Mutating a minibinder against a TetR-family transcriptional regulator from Alphaproteobacteria

Target sequence: MTEIATRAGASIGSLYQYYPTKELIAAEVHAEYLEELDQALAGLGTESLTPAAMSDALFDTLTAFLARYPAFPTLAARRDIETSRKLASRARLEESLEQSLASTRPRLPPAVMPGLAVMVLQQIKMVVALEASGREEDRHAIDHIRTMVRRYLVPD

Starting binder: SPRRELRAIRRMLGGDPGGEMAVLAYLRRRFYEKAIRRGASEEEIARRRALFLAAMERLRELSPELFREIEEEERQ

The two are predicted to dock like this:
């Protein structure tokens, strides 16, 4: 059997678009979903939201995203489809979160800002993992995560 | 359909070539739709549409069921 990939010509990228592996397809879908989430979260940074409104908007955006893309938790949970493309998409998401969190009015205290986007991203990742289960206790845990983040961003 | 895409992804991850091709078709449809929304050139939109249709043609052979599901969505 002649190797079709070798005979496809000078462009390897063209072949991958026609006959990609399962792992490549899954990685690209996951990256596409992350790009959609990134754009939605970055959009929050174009508003002059209060810290409370920003916290609510972050979690409402995440809830809407998971309703629109119910396959995302399944893809996110798979260790064998992690790629450099997925890592780059996650780094972009962290940057978008940092910019959105920095955009609140009044501004969050400067002392809170170091590491804040990293912390929020980890909470988003945990919500995604908990959402996949459908268990009542996991839904309660998600509510607690949302409350915890909101209270942290909105001091008494 | 979010439920149909989820089913296709589960089949792909389980090793089903029909599921794999269906997921590729869903992905290429999104690329095509994004090109339209961004106002990309007619040439780029046609290229992305051709890639989507090529995946659909292969899908019809691999899984007529999944093909019909996506085809129905296209007619909305």

Every structure and binding outcome here is a computer prediction, not a measurement.

Candidate 1. p.Ile9Leu, in the binder's first helix, scores about level with the starting design. Ile9 rests against target Ala71 and Leu75, while leucine keeps Ala71 and trades Leu75 for Val29 and Tyr33 as the binder shifts. Either aliphatic shape seems to suit this hydrophobic patch. The starting design remains the parent, the best so far.

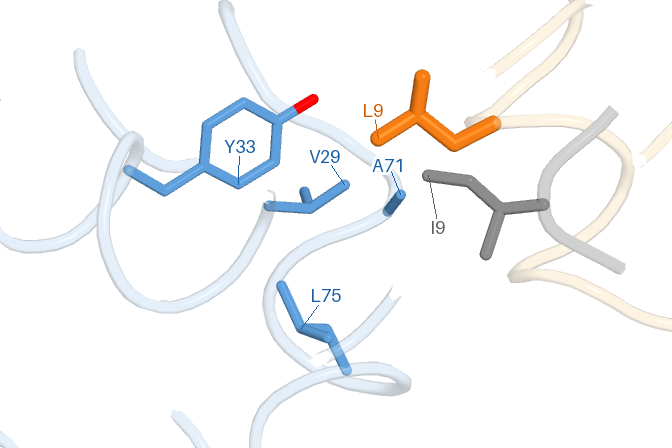
p.Ile9Leu with target Val29, Tyr33, Ala71 and Leu75 (old side chain gray, new one orange, target residues blue). Throughout, dashed lines are the polar contacts of just the one model drawn; a bond that most other predictions lack is treated as absent in the text.

Candidate 2. p.Leu6Ala outperforms the parent in silico. Leu6, also in helix 1, lies against target Pro70 and Ala71, and alanine keeps only Pro70. The binder repositions, so its Ile9 reaches target Tyr33, its Leu13 reaches Thr74, and its Arg28 hydrogen-bonds to the Tyr18 backbone, although binder Pro2 and Glu20 each lose a contact. Removing bulk may let the helix settle more comfortably. This becomes the parent.

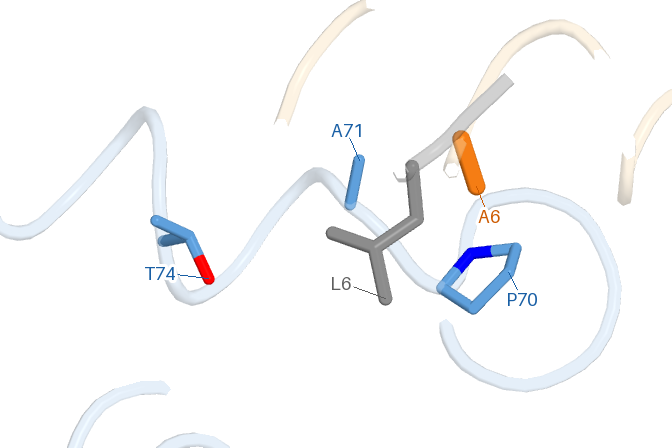
p.Leu6Ala with target Pro70, Ala71 and Thr74.

Candidate 3. p.Arg30Phe, in helix 2, scores far below the parent. Arg30 forms a salt bridge with target Glu32, and with phenylalanine there the model cannot place the binder reliably. Removing a positive charge from beside an acidic stretch of the target is a plausible cause in this background.

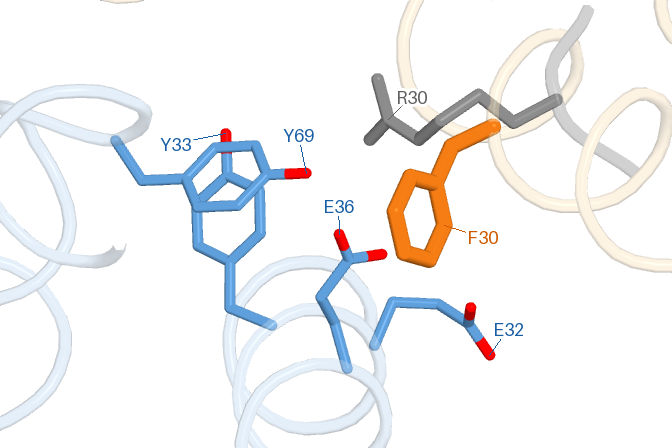
p.Arg30Phe with target Glu32, Tyr33, Glu36 and Tyr69.

Candidate 4. p.Ile9Phe is predicted to be strongly deleterious. The ring keeps isoleucine's contacts with target Ala71 and Leu75 and exchanges Tyr33 for Ala26. Further along the helix, binder Met12 loses target Ala26, and binder Leu13 loses Thr74 and Arg78. Since leucine is tolerated here, the likely problem is a bulky ring displacing its neighbors.

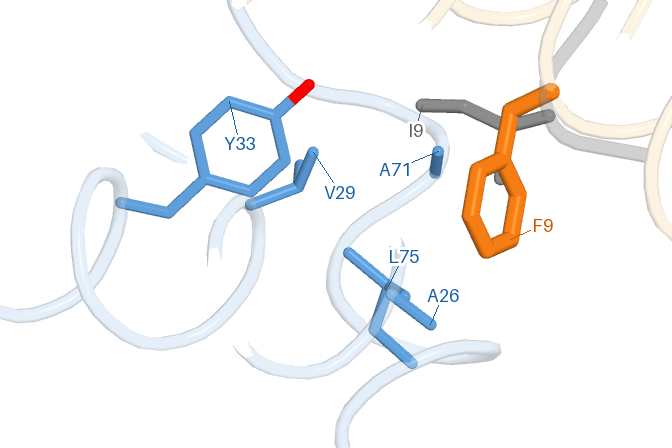
p.Ile9Phe with target Ala26, Val29, Tyr33, Ala71 and Leu75.

Candidate 5. p.Arg30Phe/p.Phe31Arg scores above the parent. Phe31 only leans on target Glu28, whereas Arg31 forms salt bridges with both Glu28 and Glu32. Phe30 gives up arginine's bridge to Glu32 but packs against target Glu32, Glu36 and Tyr69. Binder Arg37 also gains a bridge to Glu36, and binder Pro2 and Glu20 recover their lost contacts. Because p.Arg30Phe alone fares so poorly, Arg31 apparently makes the ring acceptable by taking over the charge pairing, though p.Phe31Arg is not tested alone. Both mutations join p.Leu6Ala in the new parent.

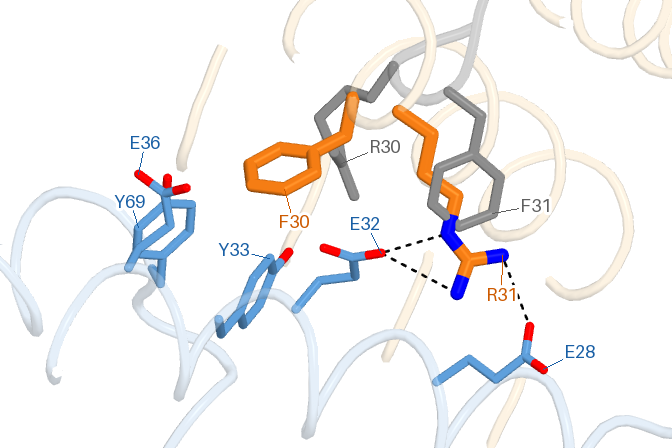
p.Arg30Phe/p.Phe31Arg with target Glu28, Glu32, Tyr33, Glu36 and Tyr69.

Candidate 6. p.Glu5Met/p.Leu13Phe underperforms heavily in silico. In the parent's first helix, Glu5 hydrogen-bonds to target Tyr33 and pairs with Arg68, while Leu13 sits against target Arg78. The variant has no dependable docked arrangement. Methionine cannot replace those polar interactions, but this pair alone does not show which mutation is responsible.

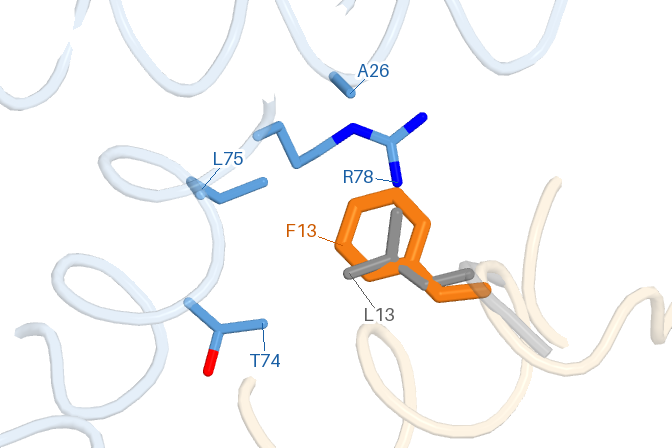
p.Leu13Phe laid onto the parent's pose, with target Ala26, Thr74, Leu75 and Arg78.

Candidate 7. p.Arg3Glu/p.Leu13Phe is predicted to be neutral. Binder position 3 makes no consistent target contact with either charge. Phe13 keeps leucine's contact with target Arg78 and adds Ala26 and Leu75, so the ring fits, without a net gain. That casts suspicion on p.Glu5Met in the previous candidate. The parent stays.

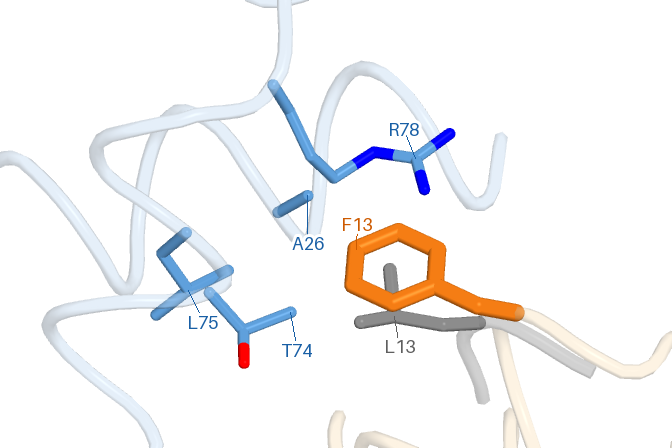
p.Leu13Phe with target Ala26, Thr74, Leu75 and Arg78.

Candidate 8. p.Ala50Leu, in helix 3, scores much the same as the parent and is not kept. Alanine has no lasting contact, while leucine reaches target Ile4, Ala5 and Ala8. The contacts do not explain why this added hydrophobic packing brings no benefit.

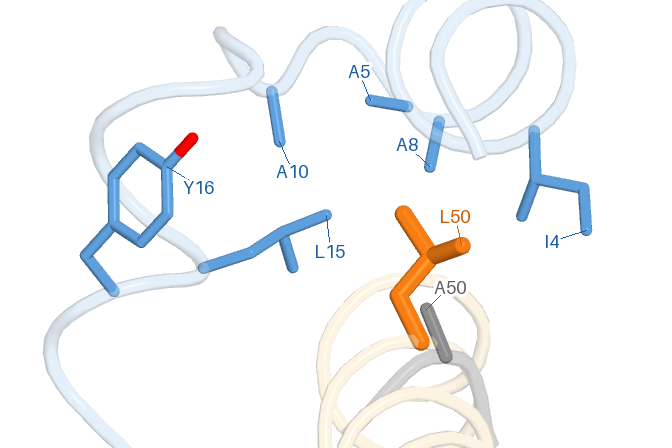
p.Ala50Leu with target Ile4, Ala5, Ala8, Ala10, Leu15 and Tyr16.

Candidate 9. p.Arg3Glu alone performs on a par with the parent in silico and is not carried forward. Neither side chain engages the target, which probably explains why reversing the charge matters so little. Binder Glu20 picks up a contact with target Ile25, to no evident effect.

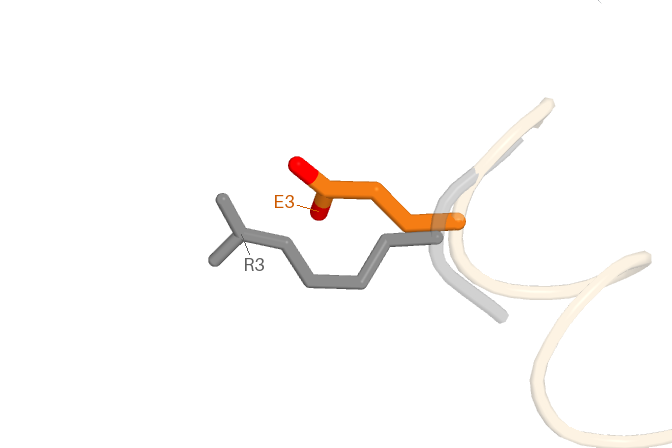
p.Arg3Glu, with no target residue close enough to be drawn.

Candidate 10. With p.Glu5Met/p.Glu20Ala, the design scores far below the parent. Along with Glu5's links to target Tyr33 and Arg68, this removes helix 2's Glu20, which lies against target Tyr19 and Lys22 and hydrogen-bonds to the Lys22 backbone. No convincing complex emerges. Two separate polar anchors disappear together, so their contributions cannot be separated here.

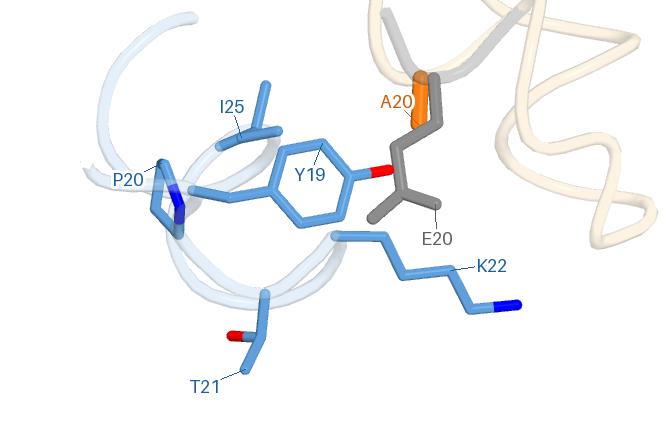
p.Glu20Ala laid onto the parent's pose, with target Tyr19, Pro20, Thr21, Lys22 and Ile25.

Candidate 11. p.Arg31His is predicted to be deleterious. Arginine's salt bridges to target Glu28 and Glu32 give way to a hydrogen bond with Glu32, and binder Phe30 loses target Tyr69. New contacts from helix 3 do not compensate. Histidine is shorter and mostly uncharged at neutral pH, so it probably cannot serve both glutamates.

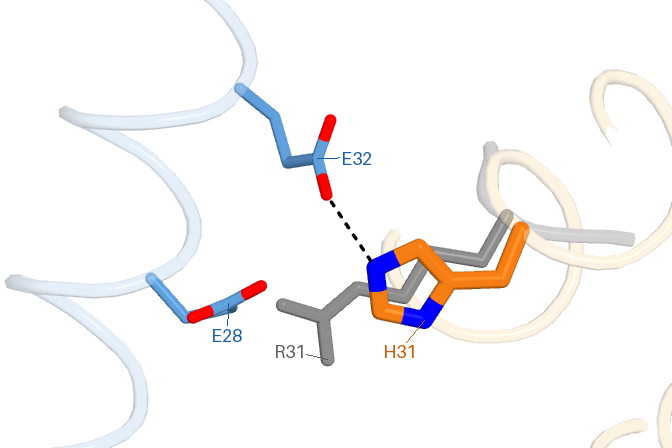
p.Arg31His with target Glu28 and Glu32.

Candidate 12. p.Glu5Met by itself underperforms the parent by a wide margin in silico. The binder again lacks a reliable placement, and this mutation is enough to account for candidates 6 and 10. Methionine has similar reach to glutamate, suggesting that what counts is the carboxylate, which accepts a hydrogen bond from target Tyr33 and complements Arg68.

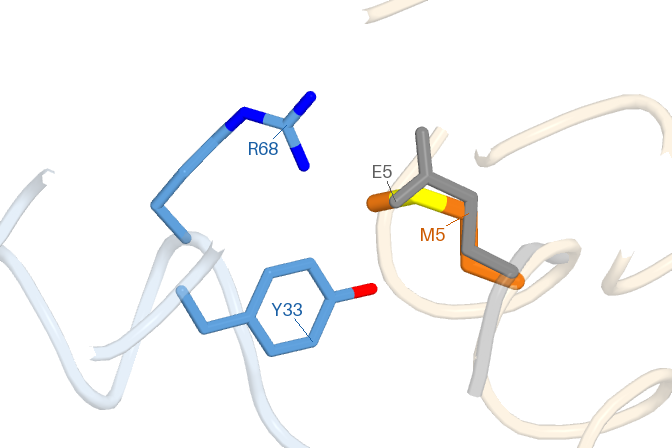
p.Glu5Met laid onto the parent's pose, with target Tyr33 and Arg68.

Candidate 13. p.Pro2Gly/p.Glu61Arg is predicted to be highly deleterious. Pro2, at the start of helix 1, nestles against target Arg68 and Pro70, which glycine only grazes. Binder Leu24 also loses target Ile25, and binder Arg31 loses its packing against Glu32. Position 61 in helix 3 stays clear of the target either way, making the glycine the likelier cause.

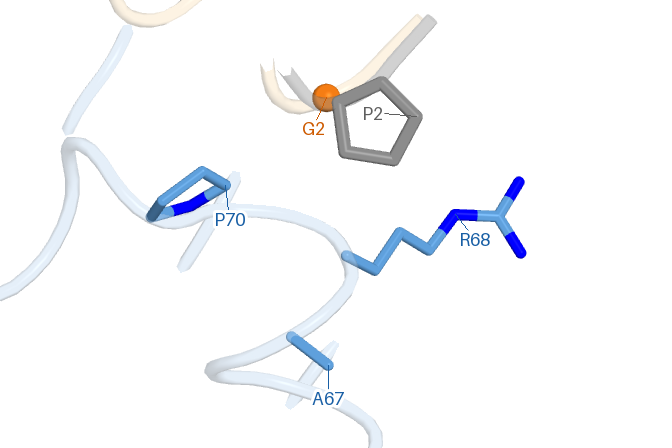
p.Pro2Gly with target Ala67, Arg68 and Pro70.

Candidate 14. p.Ala50Glu scores about even with the parent, which is retained. Like alanine, glutamate makes no stable target contact, though binder Glu20 gains target Ile25 and binder Leu27 gains Glu32. With small, hydrophobic and acidic residues performing alike, position 50 looks peripheral.

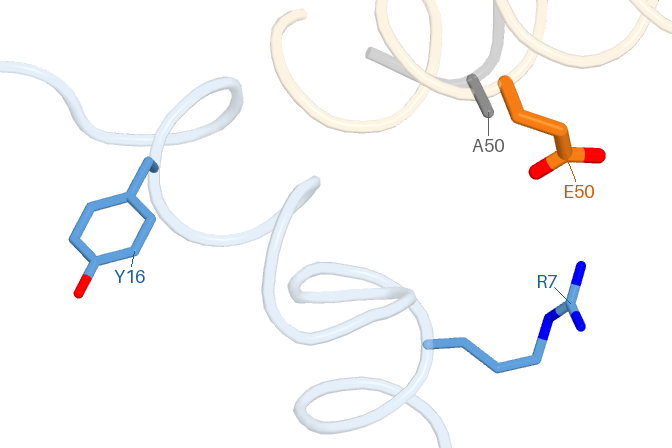
p.Ala50Glu with target Arg7 and Tyr16.

Candidate 15. p.Glu20Ser scores far lower than the parent, and its docking becomes uncertain. Serine can form hydrogen bonds, but is probably too short to reproduce glutamate's bond to the target Lys22 backbone or its packing against Tyr19 and Lys22. The lost negative charge beside that lysine may matter too.

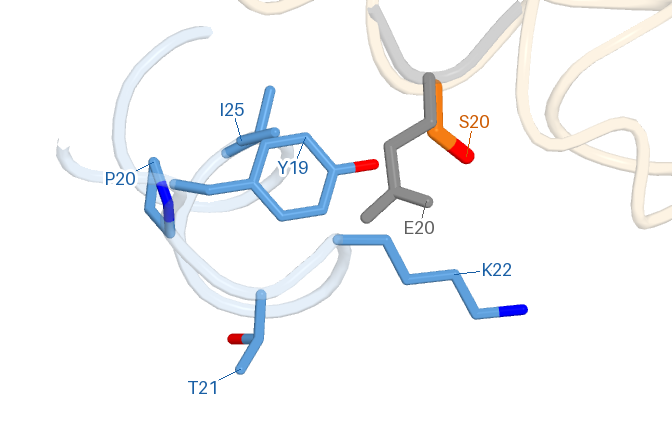
p.Glu20Ser laid onto the parent's pose, with target Tyr19, Pro20, Thr21, Lys22 and Ile25.

Candidate 16. p.Pro2Gly alone underperforms sharply in silico. The model finds no trustworthy binding arrangement, so the drop in candidate 13 does not require p.Glu61Arg. Glycine removes the ring that meets target Arg68 and Pro70, and its flexibility may also loosen the start of the helix.

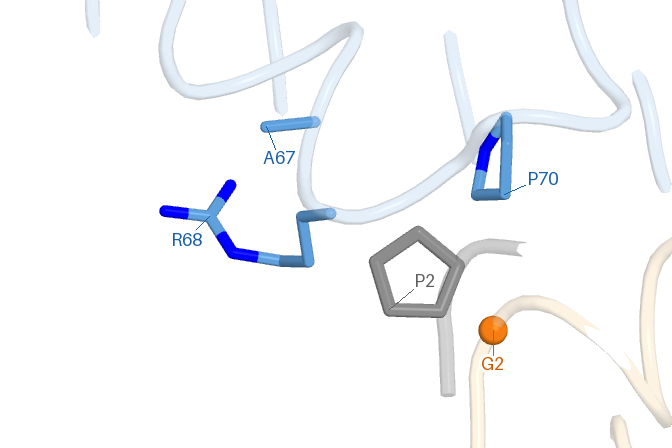
p.Pro2Gly with target Ala67, Arg68 and Pro70.

The best design overall is candidate 5, carrying p.Leu6Ala/p.Arg30Phe/p.Phe31Arg. It scores far above the starting binder, and its interface is predicted with confidence.

Final binder: SPRREARAIRRMLGGDPGGEMAVLAYLRRFRYEKAIRRGASEEEIARRRALFLAAMERLRELSPELFREIEEEERQ

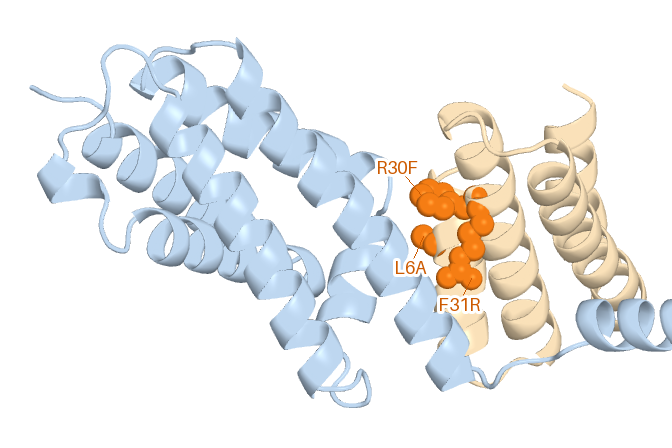
The final complex, with the target pale blue, the binder pale orange and side chains that differ from the start as orange spheres.

Against this target, the predictions favor a first helix with proline at 2 beside target Arg68 and Pro70, glutamate at 5 for Tyr33 and Arg68, and a small residue at 6 against Pro70 and Ala71. Position 9 suits a medium aliphatic side chain near Tyr33, Ala71 and Leu75, while 13 has room for leucine or phenylalanine.

In helix 2, they favor glutamate at 20 for the target's Lys22 backbone and arginine at 31 for Glu28 and Glu32, with phenylalanine at 30 alongside that arginine. Binder Lys34, Arg37 and Arg38 extend the charge pairing across target Glu32, Glu35 and Glu36, and binder Met12, Val23, Leu24 and Leu27 cover the surface around target Ile25 and Val29, although none of these is mutated here.

Changes at binder positions 3 and 50 offer no predicted gain. The modelled results argue against glycine at 2, phenylalanine at 9, histidine at 31, losing either glutamate at 5 or 20, and leaving both 30 and 31 without a positive charge.